# An antibody interface on an EfeO-type cupredoxin-like domain

A protein surface that mixes acidic, basic and nonpolar side chains poses a chemical problem: a binder must cover the nonpolar patches while compensating each charge it strips of water. Our target, an EfeO-type cupredoxin-like domain-containing protein from Actinomycetota, presents such a surface across strands, loops and a short helix. The binder is an antibody Fv. All structures and outcomes here are computational predictions, and real binding may differ.

Target: MKIRKCTGIVMAALLLISCGGSAEKKAVAPPMDGVVRVTTYDSQKFDAEMYEAEEGLVKIEYLLDGFQSHTLVIEGMEDDFKLEVGDEKTALGEIELKAGRYILYCDIAGHRTSGMEAKLLVS

Starting Fv: VH: QVQLKESGPGLVAPSQSLSITCTVSGFSLTGYFDNWIRQPPGKGLEWLGMIFGGGNAFYNSALKSRLSITKDNSKSQVFLKMNSLQTDDTARYYCAREYYDGGGDDTAEYWGQGTLVTVSA VL: DIQMTQTTSSLSASLGDRVTISCRASHDIRKFLNWYQQKPDGTLKLLIYYAKKLASGVPSRFSGSGSGTDYSLTISNLEQEDVATYFCQQDYGTAWTFGGGTKLEIK

The two are predicted to dock like this:
């Protein structure tokens, strides 16, 4: 199998890229230190219900394992932070966060209520 | 004035189901979670589960098979259902709402007064 | 699950005293530790969150400290209205767990 249309969605890490049919599977590298990785799917869920970060400049890597477009926002900070995946399978962003608890969600209509919300614990 | 109030059946027979409603008033913000907690007479507090503002619920793993938490945001209500009640499910049942403003320092939490549910033949 | 232990189940003190209530977590909870007051009528109120932050409307004679697995609540200048049971609780994960409580009485 070979990877044909799996484009450079890898920003600073190796990604598991699954291309259908005869496509070659690519191993996904572990998250880099200090980067919060959130993976999302066509099933309209995140890979975890809770994520952790250190206080300060929080770096978030958003990965799509699938084809459906999704966003990632922080409740109350939607104007300051938004990532989008779909045609691009990876997005990177960063935001300054104080220690505390935050809500991550997808703002596409119906996706939050389908399960696309999680906690982010910053300490 | 944020207020939470639990409304439940008071007395329930064993093997029946419990339904409790938490009604929230004076709250118009969106960054929150709702929790259910119970306390058997003379004992400590046991978390039952939580529900996100978007309606996704998570449960105490020991009780998950008997619990359902749902909500109706249009009525500002959160619902607890527990199936297959036994006498050791006798407790005061509380709802609590956690608020986060997305900026860190202004966490607030509001509790209902609790409602006593007695499971007795 | 993260277990929370309050080894002192009851405590008796005089008005004006300073009392300290301890709480230990089975795992590092990264200061995601809350303190609650339960009055004799069953009313529950958040006192302290994130180990040491004072909740709105709580008197400044209440304070919290700790990190990692070891936490404490201090009540300075004890008043009659402080007769209650005090619970620690972790909210590090999705699930909450509570300590067994410490009942405070005035002698």
């Amino acid at each position: 199998m070979k990877i044909r249309k799996c484009t450079g969605i890898v920003m600073a890490a190796l990604l598991l890229i699954s291309c259908g049919g005869s496509a070659e599977k690519k191993a996904v590298a572990p998250p880099m230190d200090g980067v919060v990785r959130v993976t999302t799917y066509d099933s309209q869920k995140f890979d975890a219900e809770m994520y952790e970060a250190e206080e300060g400049l929080v770096k978030i890597e958003y990965l799509l394992d699938g084809f459906q477009s999704h966003t990632l926002v922080i409740e109350g900070m939607e104007d300051d932070f938004k990532l989008e995946v779909g045609d691009e399978k990876t997005a990177l962003g960063e935001i300054e966060l104080k220690a505390g608890r935050y809500i991550l969600y997808c703002d596409i209509a119906g996706h939050r209520t389908s399960g696309m919300e999680a906690k982010l614990l910053v300490s | 004035q944020v207020q939470l109030k639990e409304s439940g059946p008071g007395l329930v027979a064993p093997s029946q189901s419990l339904s409790i409603t938490c009604t929230v008033s004076g709250f118009s913000l969106t960054g929150y979670f709702d929790n259910w907690i119970r306390q058997p007479p003379g004992k400590g507090l046991e978390w039952l589960g939580m529900i996100f503002g978007g309606g996704n619920a998570f449960y105490n793993s020991a009780l998950k098979s008997r619990l359902s938490i749902t909500k109706d945001n249009s009525k500002s209500q959160v619902f607890l259902k527990m199936n297959s009640l036994q006498t050791d499910d006798t407790a005061r049942y509380y709802c609590a709402r956690e608020y986060y403003d997305g900026g860190g320092d202004d966490t607030a939490e509001y509790w209902g007064q609790g409602t006593l549910v007695t499971v007795s033949a | 699950d993260i277990q929370m232990t309050q080894t002192t189940s009851s405590l008796s003190a005089s008005l004006g005293d300073r009392v300290t209530i301890s709480c230990r977590a089975s795992h590092d909870i990264r200061k995601f530790l809350n303190w609650y007051q339960q009055k004799p009528d069953g009313t529950l109120k958040l006192l302290i969150y994130y180990a040491k932050k004072l909740a709105s409307g709580v008197p400044s004679r209440f304070s919290g400290s700790g990190s990692g697995t070891d936490y404490s609540l201090t009540i300075s200048n004890l008043e009659q209205e402080d007769v209650a049971t005090y619970f620690c609780q972790q909210d590090y994960g999705t699930a909450w767990t509570f300590g067994g409580g410490t009942k405070l009485e005035i002698k």

Numbering is sequential along each chain. Each round mutates the best design so far, called the parent sequence, and is compared with it.

## Heavy CDR-H1 and CDR-H2

Round 1 makes heavy F33L in CDR-H1, where the phenylalanine lies against target I103 and K119. Predicted binding is stronger, and L33 enters the parent sequence. The leucine only grazes K119, but heavy Y100 gains packing on target Y102 and I103. The smaller side chain may let its neighbour settle onto the strand.

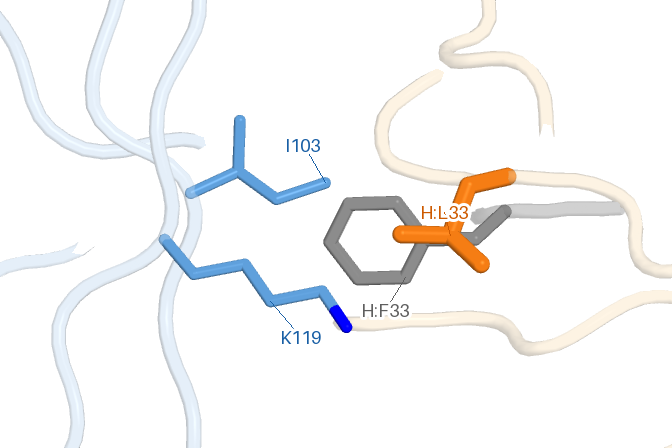
Heavy F33L beside target I103 and K119, with the old side chain gray, the new one orange and target residues blue. Only one of the repeated predictions is pictured each time, with dashes for its possible hydrogen bonds; the text goes by what most predictions agree on, which may be fewer bonds.

Round 2 tries heavy G31N, replacing a glycine whose backbone hydrogen-bonds to target E75. The ranking is essentially unchanged, so G31 stays. Asparagine rests against E75 without that bond, while heavy L33 gains packing on target K119 and heavy N56 a backbone hydrogen bond to target E117. Gains and losses seem to cancel.

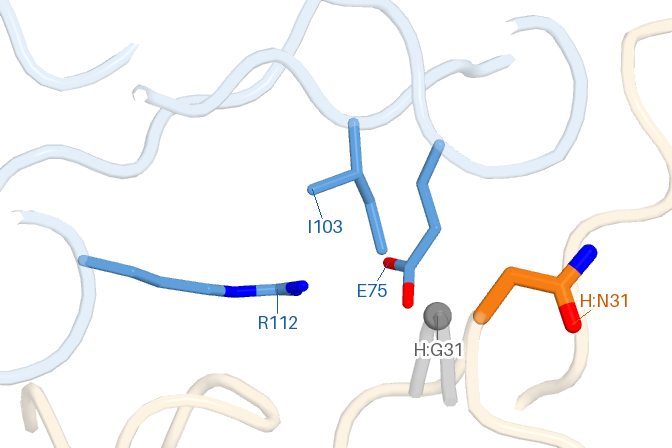
Heavy G31N with target E75, I103 and R112.

In round 3, heavy G53R replaces a CDR-H2 glycine that just brushes target E117. Predicted affinity rises, and R53 is carried forward. The arginine forms a salt bridge with target E75, on which heavy T30 now packs. It also lies against target R112, but the new ion pair apparently outweighs that repulsion.

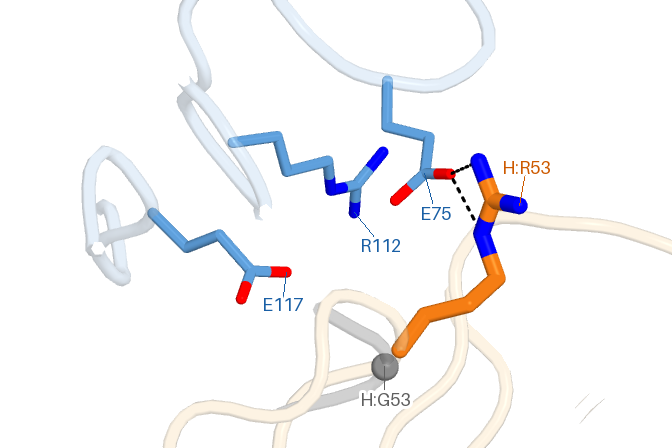
Heavy G53R with target E75, R112 and E117.

Round 4 moves next door with heavy G54A. This glycine hydrogen-bonds through its backbone to target E117. The calculation disfavors the mutation. Alanine contacts target R112 and T113, but the backbone bond disappears, as does the packing of light F32 on target G100. Even a methyl group may displace this loop.

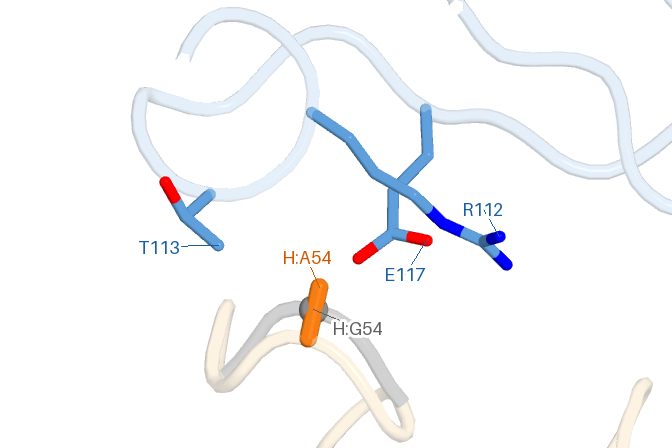
Heavy G54A with target R112, T113 and E117.

## Light CDR-L1

Round 5 tests light F32L, at a ring that spreads over target G100, R101, L121 and S123. Predicted binding is much weaker. Of these partners, leucine keeps only L121. Light Y50 gains contacts with G100 and R101, but heavy Y100 loses its hydrogen bond to R101, light R30 its bond to S123, and light Y92 its packing on L121. The broad ring probably supports the surrounding contacts too.

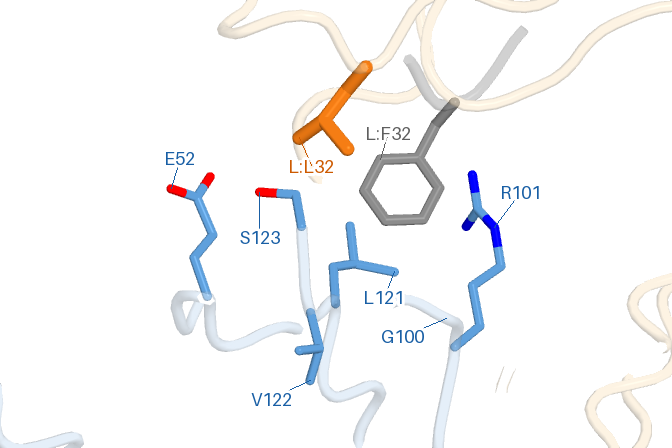
Light F32L with target G100, R101, L121 and S123.

Light R30H, in round 6, replaces an arginine that forms a salt bridge with target E52 and a hydrogen bond with target S123. The two designs rank about equally, and R30 remains. The shorter, mostly neutral histidine scarcely reaches either partner. These interactions may be worth little because water competes for them.

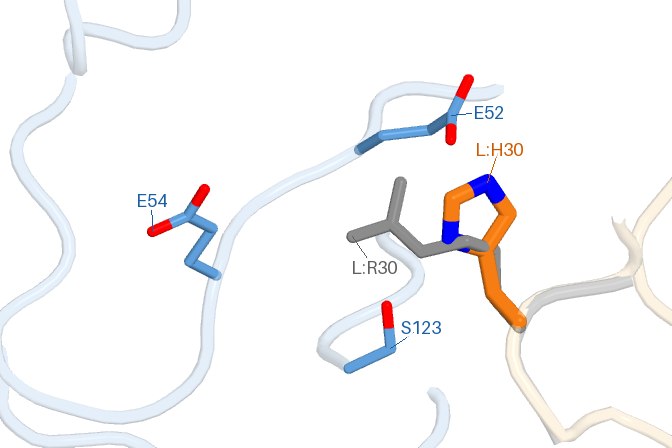
Light R30H with target E52, E54 and S123.

## CDR-H2 and the third loops

Round 7 combines heavy G54N with heavy G102M. G54 supplies the backbone bond to target E117, while G102, in CDR-H3, lightly touches target E75, M77 and Y102. The pair ranks far worse. The model cannot place this Fv reliably, so new contacts are unknown. Either larger residue could crowd its loop.

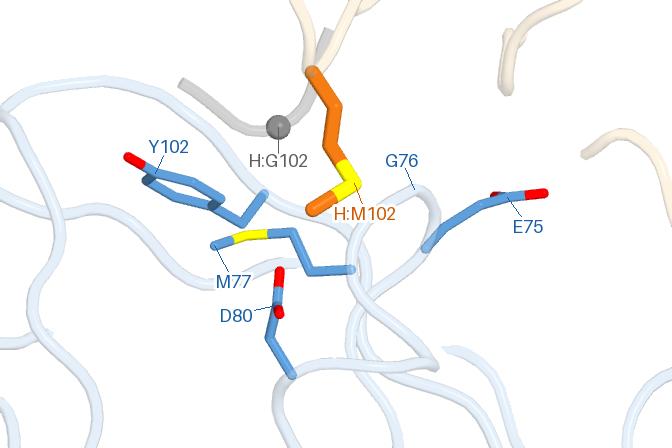
Heavy G102M laid onto the parent's pose, with target E75, M77 and Y102.

Round 8 pairs heavy G54N, at that same E117 contact, with light Y92A. This CDR-L3 tyrosine hydrogen-bonds to target E52 and packs on E52 and target L121. Predicted affinity falls sharply, again without a trustworthy pose. Losing the ring could be costly, but G54N is common to both rounds and might explain both results.

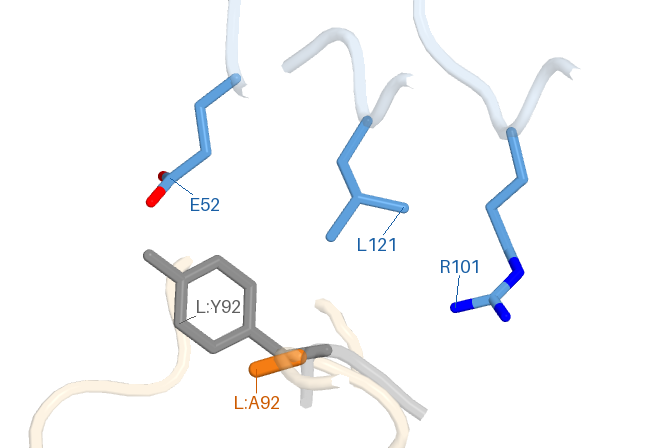
Light Y92A laid onto the parent's pose, with target E52, R101 and L121.

Round 9 makes heavy F52I alone, where the CDR-H2 ring covers target E117, A118 and K119. The variant is far inferior by the score, and its binding geometry is uncertain. Isoleucine is also nonpolar, so shape is the likely issue: a branched side chain cannot lie along a strand as a flat ring does.

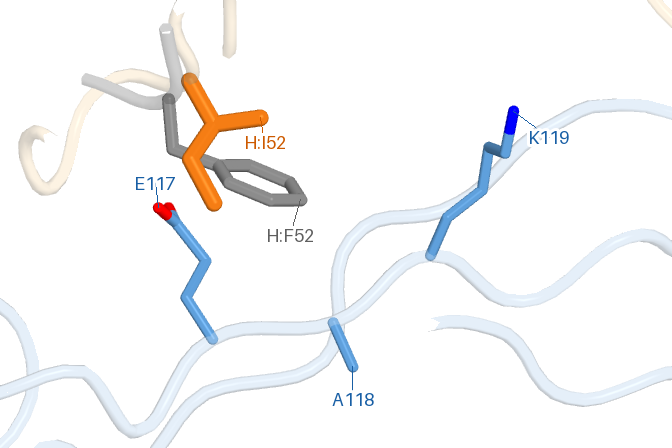
Heavy F52I with target E117, A118 and K119.

Round 10 changes CDR-H3 with heavy E98H and heavy G104F. E98 forms a salt bridge with target R101, and G104 skims target A99, G100 and Y102. The calculation strongly disfavors the combination and finds no dependable arrangement. The lost charge, the added bulk or both could be responsible.

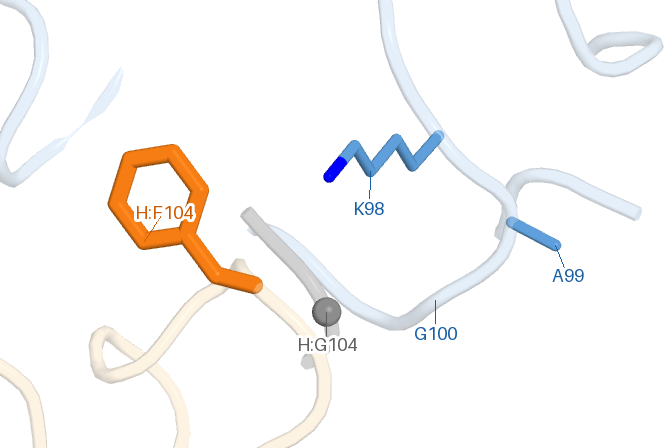
Heavy G104F laid onto the parent's pose, with target K98, A99 and G100.

## Around target K98 and R101

Round 11 brings together heavy G31S, at the backbone bond to target E75, and heavy D105L, at a salt bridge with target K98. Predicted binding holds about level, and neither is kept. Serine packs on E75 and leucine on K98, while heavy T30 loses its packing on E75. Unless the effects offset each other, neither original interaction seems essential.

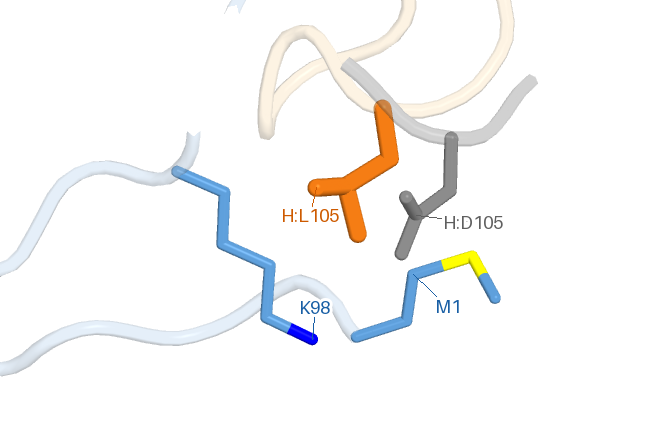
Heavy D105L with target M1 and K98.

Round 12 combines heavy D105G and light D91G. D105 pairs with target K98, while D91 engages target R101 through packing, a salt bridge and a backbone hydrogen bond. This design is superior by the score and becomes the parent sequence. G105 has no lasting target contact, and G91 only brushes target L121.

Elsewhere, heavy F52 gains target I103, and heavy N56 trades a hydrogen bond to the target G115 backbone for packing and a backbone bond with target E117. Heavy R53 no longer has its charge close to target R112, and heavy T30 loses its packing on target E75. Removing the aspartates may let the Fv reseat itself and spare the cost of dehydrating them, though neither mutation can be credited alone.

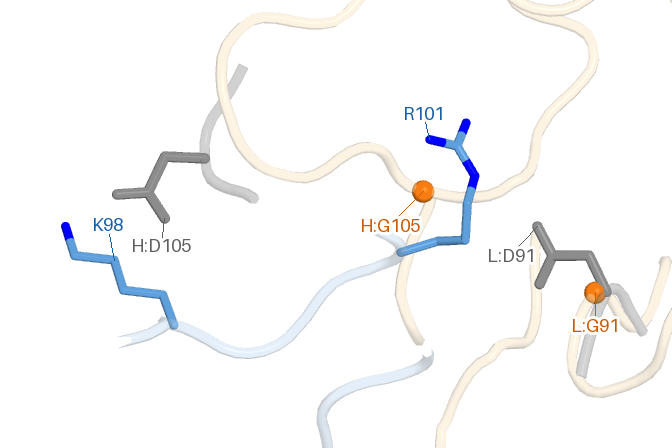
Light D91G and heavy D105G with target K98 and R101.

Round 13 reverses a charge with heavy E98K, at the glutamate paired with target R101. Predicted binding is far weaker, and no credible pose emerges. Lysine would probably repel R101. Together with round 10, this suggests that the position needs an acid.

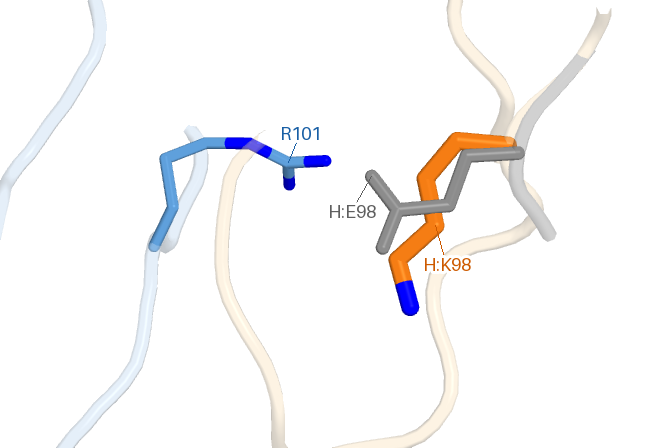
Heavy E98K laid onto the parent's pose, with target R101.

## Around target I103 and E117

Round 14 makes heavy L33S, where the leucine now packs on target R101 and I103. The variant ranks much worse, with its placement unresolved. Small, polar serine probably leaves a nonpolar patch uncovered. Read alongside round 1, this points to a medium-sized hydrophobic side chain.

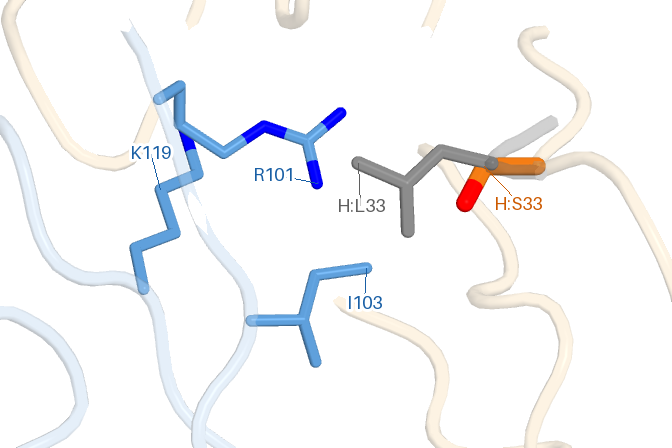
Heavy L33S with target R101, I103 and K119.

Round 15 tries heavy G54S, again at the backbone bond to target E117. Predicted affinity drops steeply. Serine hydrogen-bonds to E117 and packs on target R112, and light R30 gains packing on target S123. However, the original backbone bond goes, heavy F52 loses target A118, and heavy N56 loses both its packing on target G115 and its backbone bond to E117. Every replacement tried here ranks worse, alone or paired, suggesting that the loop needs glycine's small size or backbone freedom.

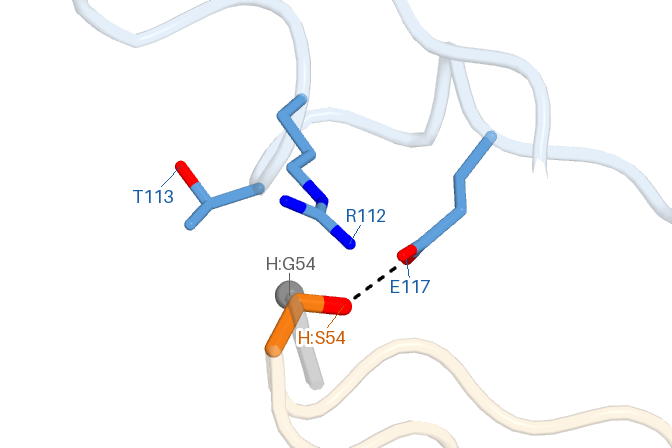
Heavy G54S with target R112, T113 and E117.

## The whole interface

The best design comes from round 12 and carries heavy F33L, G53R and D105G with light D91G. It ranks far better than the starting Fv, and its interface is modelled with confidence.

Final Fv: VH: QVQLKESGPGLVAPSQSLSITCTVSGFSLTGYLDNWIRQPPGKGLEWLGMIFRGGNAFYNSALKSRLSITKDNSKSQVFLKMNSLQTDDTARYYCAREYYDGGGGDTAEYWGQGTLVTVSA VL: DIQMTQTTSSLSASLGDRVTISCRASHDIRKFLNWYQQKPDGTLKLLIYYAKKLASGVPSRFSGSGSGTDYSLTISNLEQEDVATYFCQQGYGTAWTFGGGTKLEIK

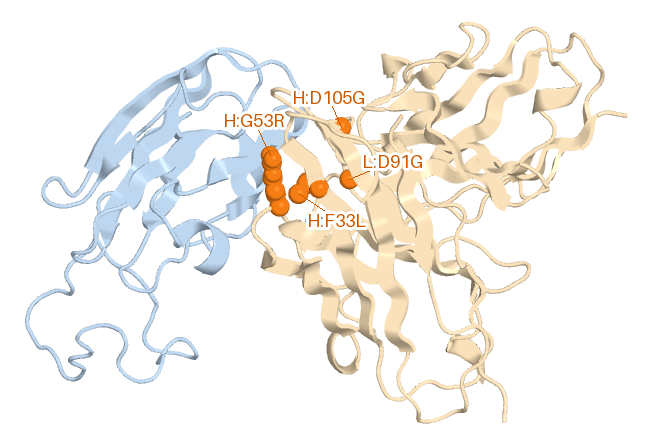
The final complex, with the target pale blue, the binder pale orange and side chains that differ from the start as orange spheres.

The predictions favor flat aromatic rings at heavy 52, over target I103 and E117 to K119, and at light 32, over target G100, L121 and V122. Heavy 33 does best with leucine against target R101 and I103. Glycine is preferred at heavy 54, where it joins heavy G55 and N56 in hydrogen-bonding to target E117.

The favored charges are arginine at heavy 53, facing target E75, and glutamate at heavy 98, facing target R101. In the final model, heavy D106 also pairs with target R101 and K119, heavy Y100 contacts target E75, R101 and I103, and light Y92 contacts target E52 and L121, though none is tested alone. Salt bridges from light 30, light 91 and heavy 105 appear dispensable, and glycines are favored jointly at the latter two.

The calculations argue against adding a side chain at heavy 54, swapping either phenylalanine for an aliphatic residue, making heavy 33 small and polar, or placing a positive charge at heavy 98.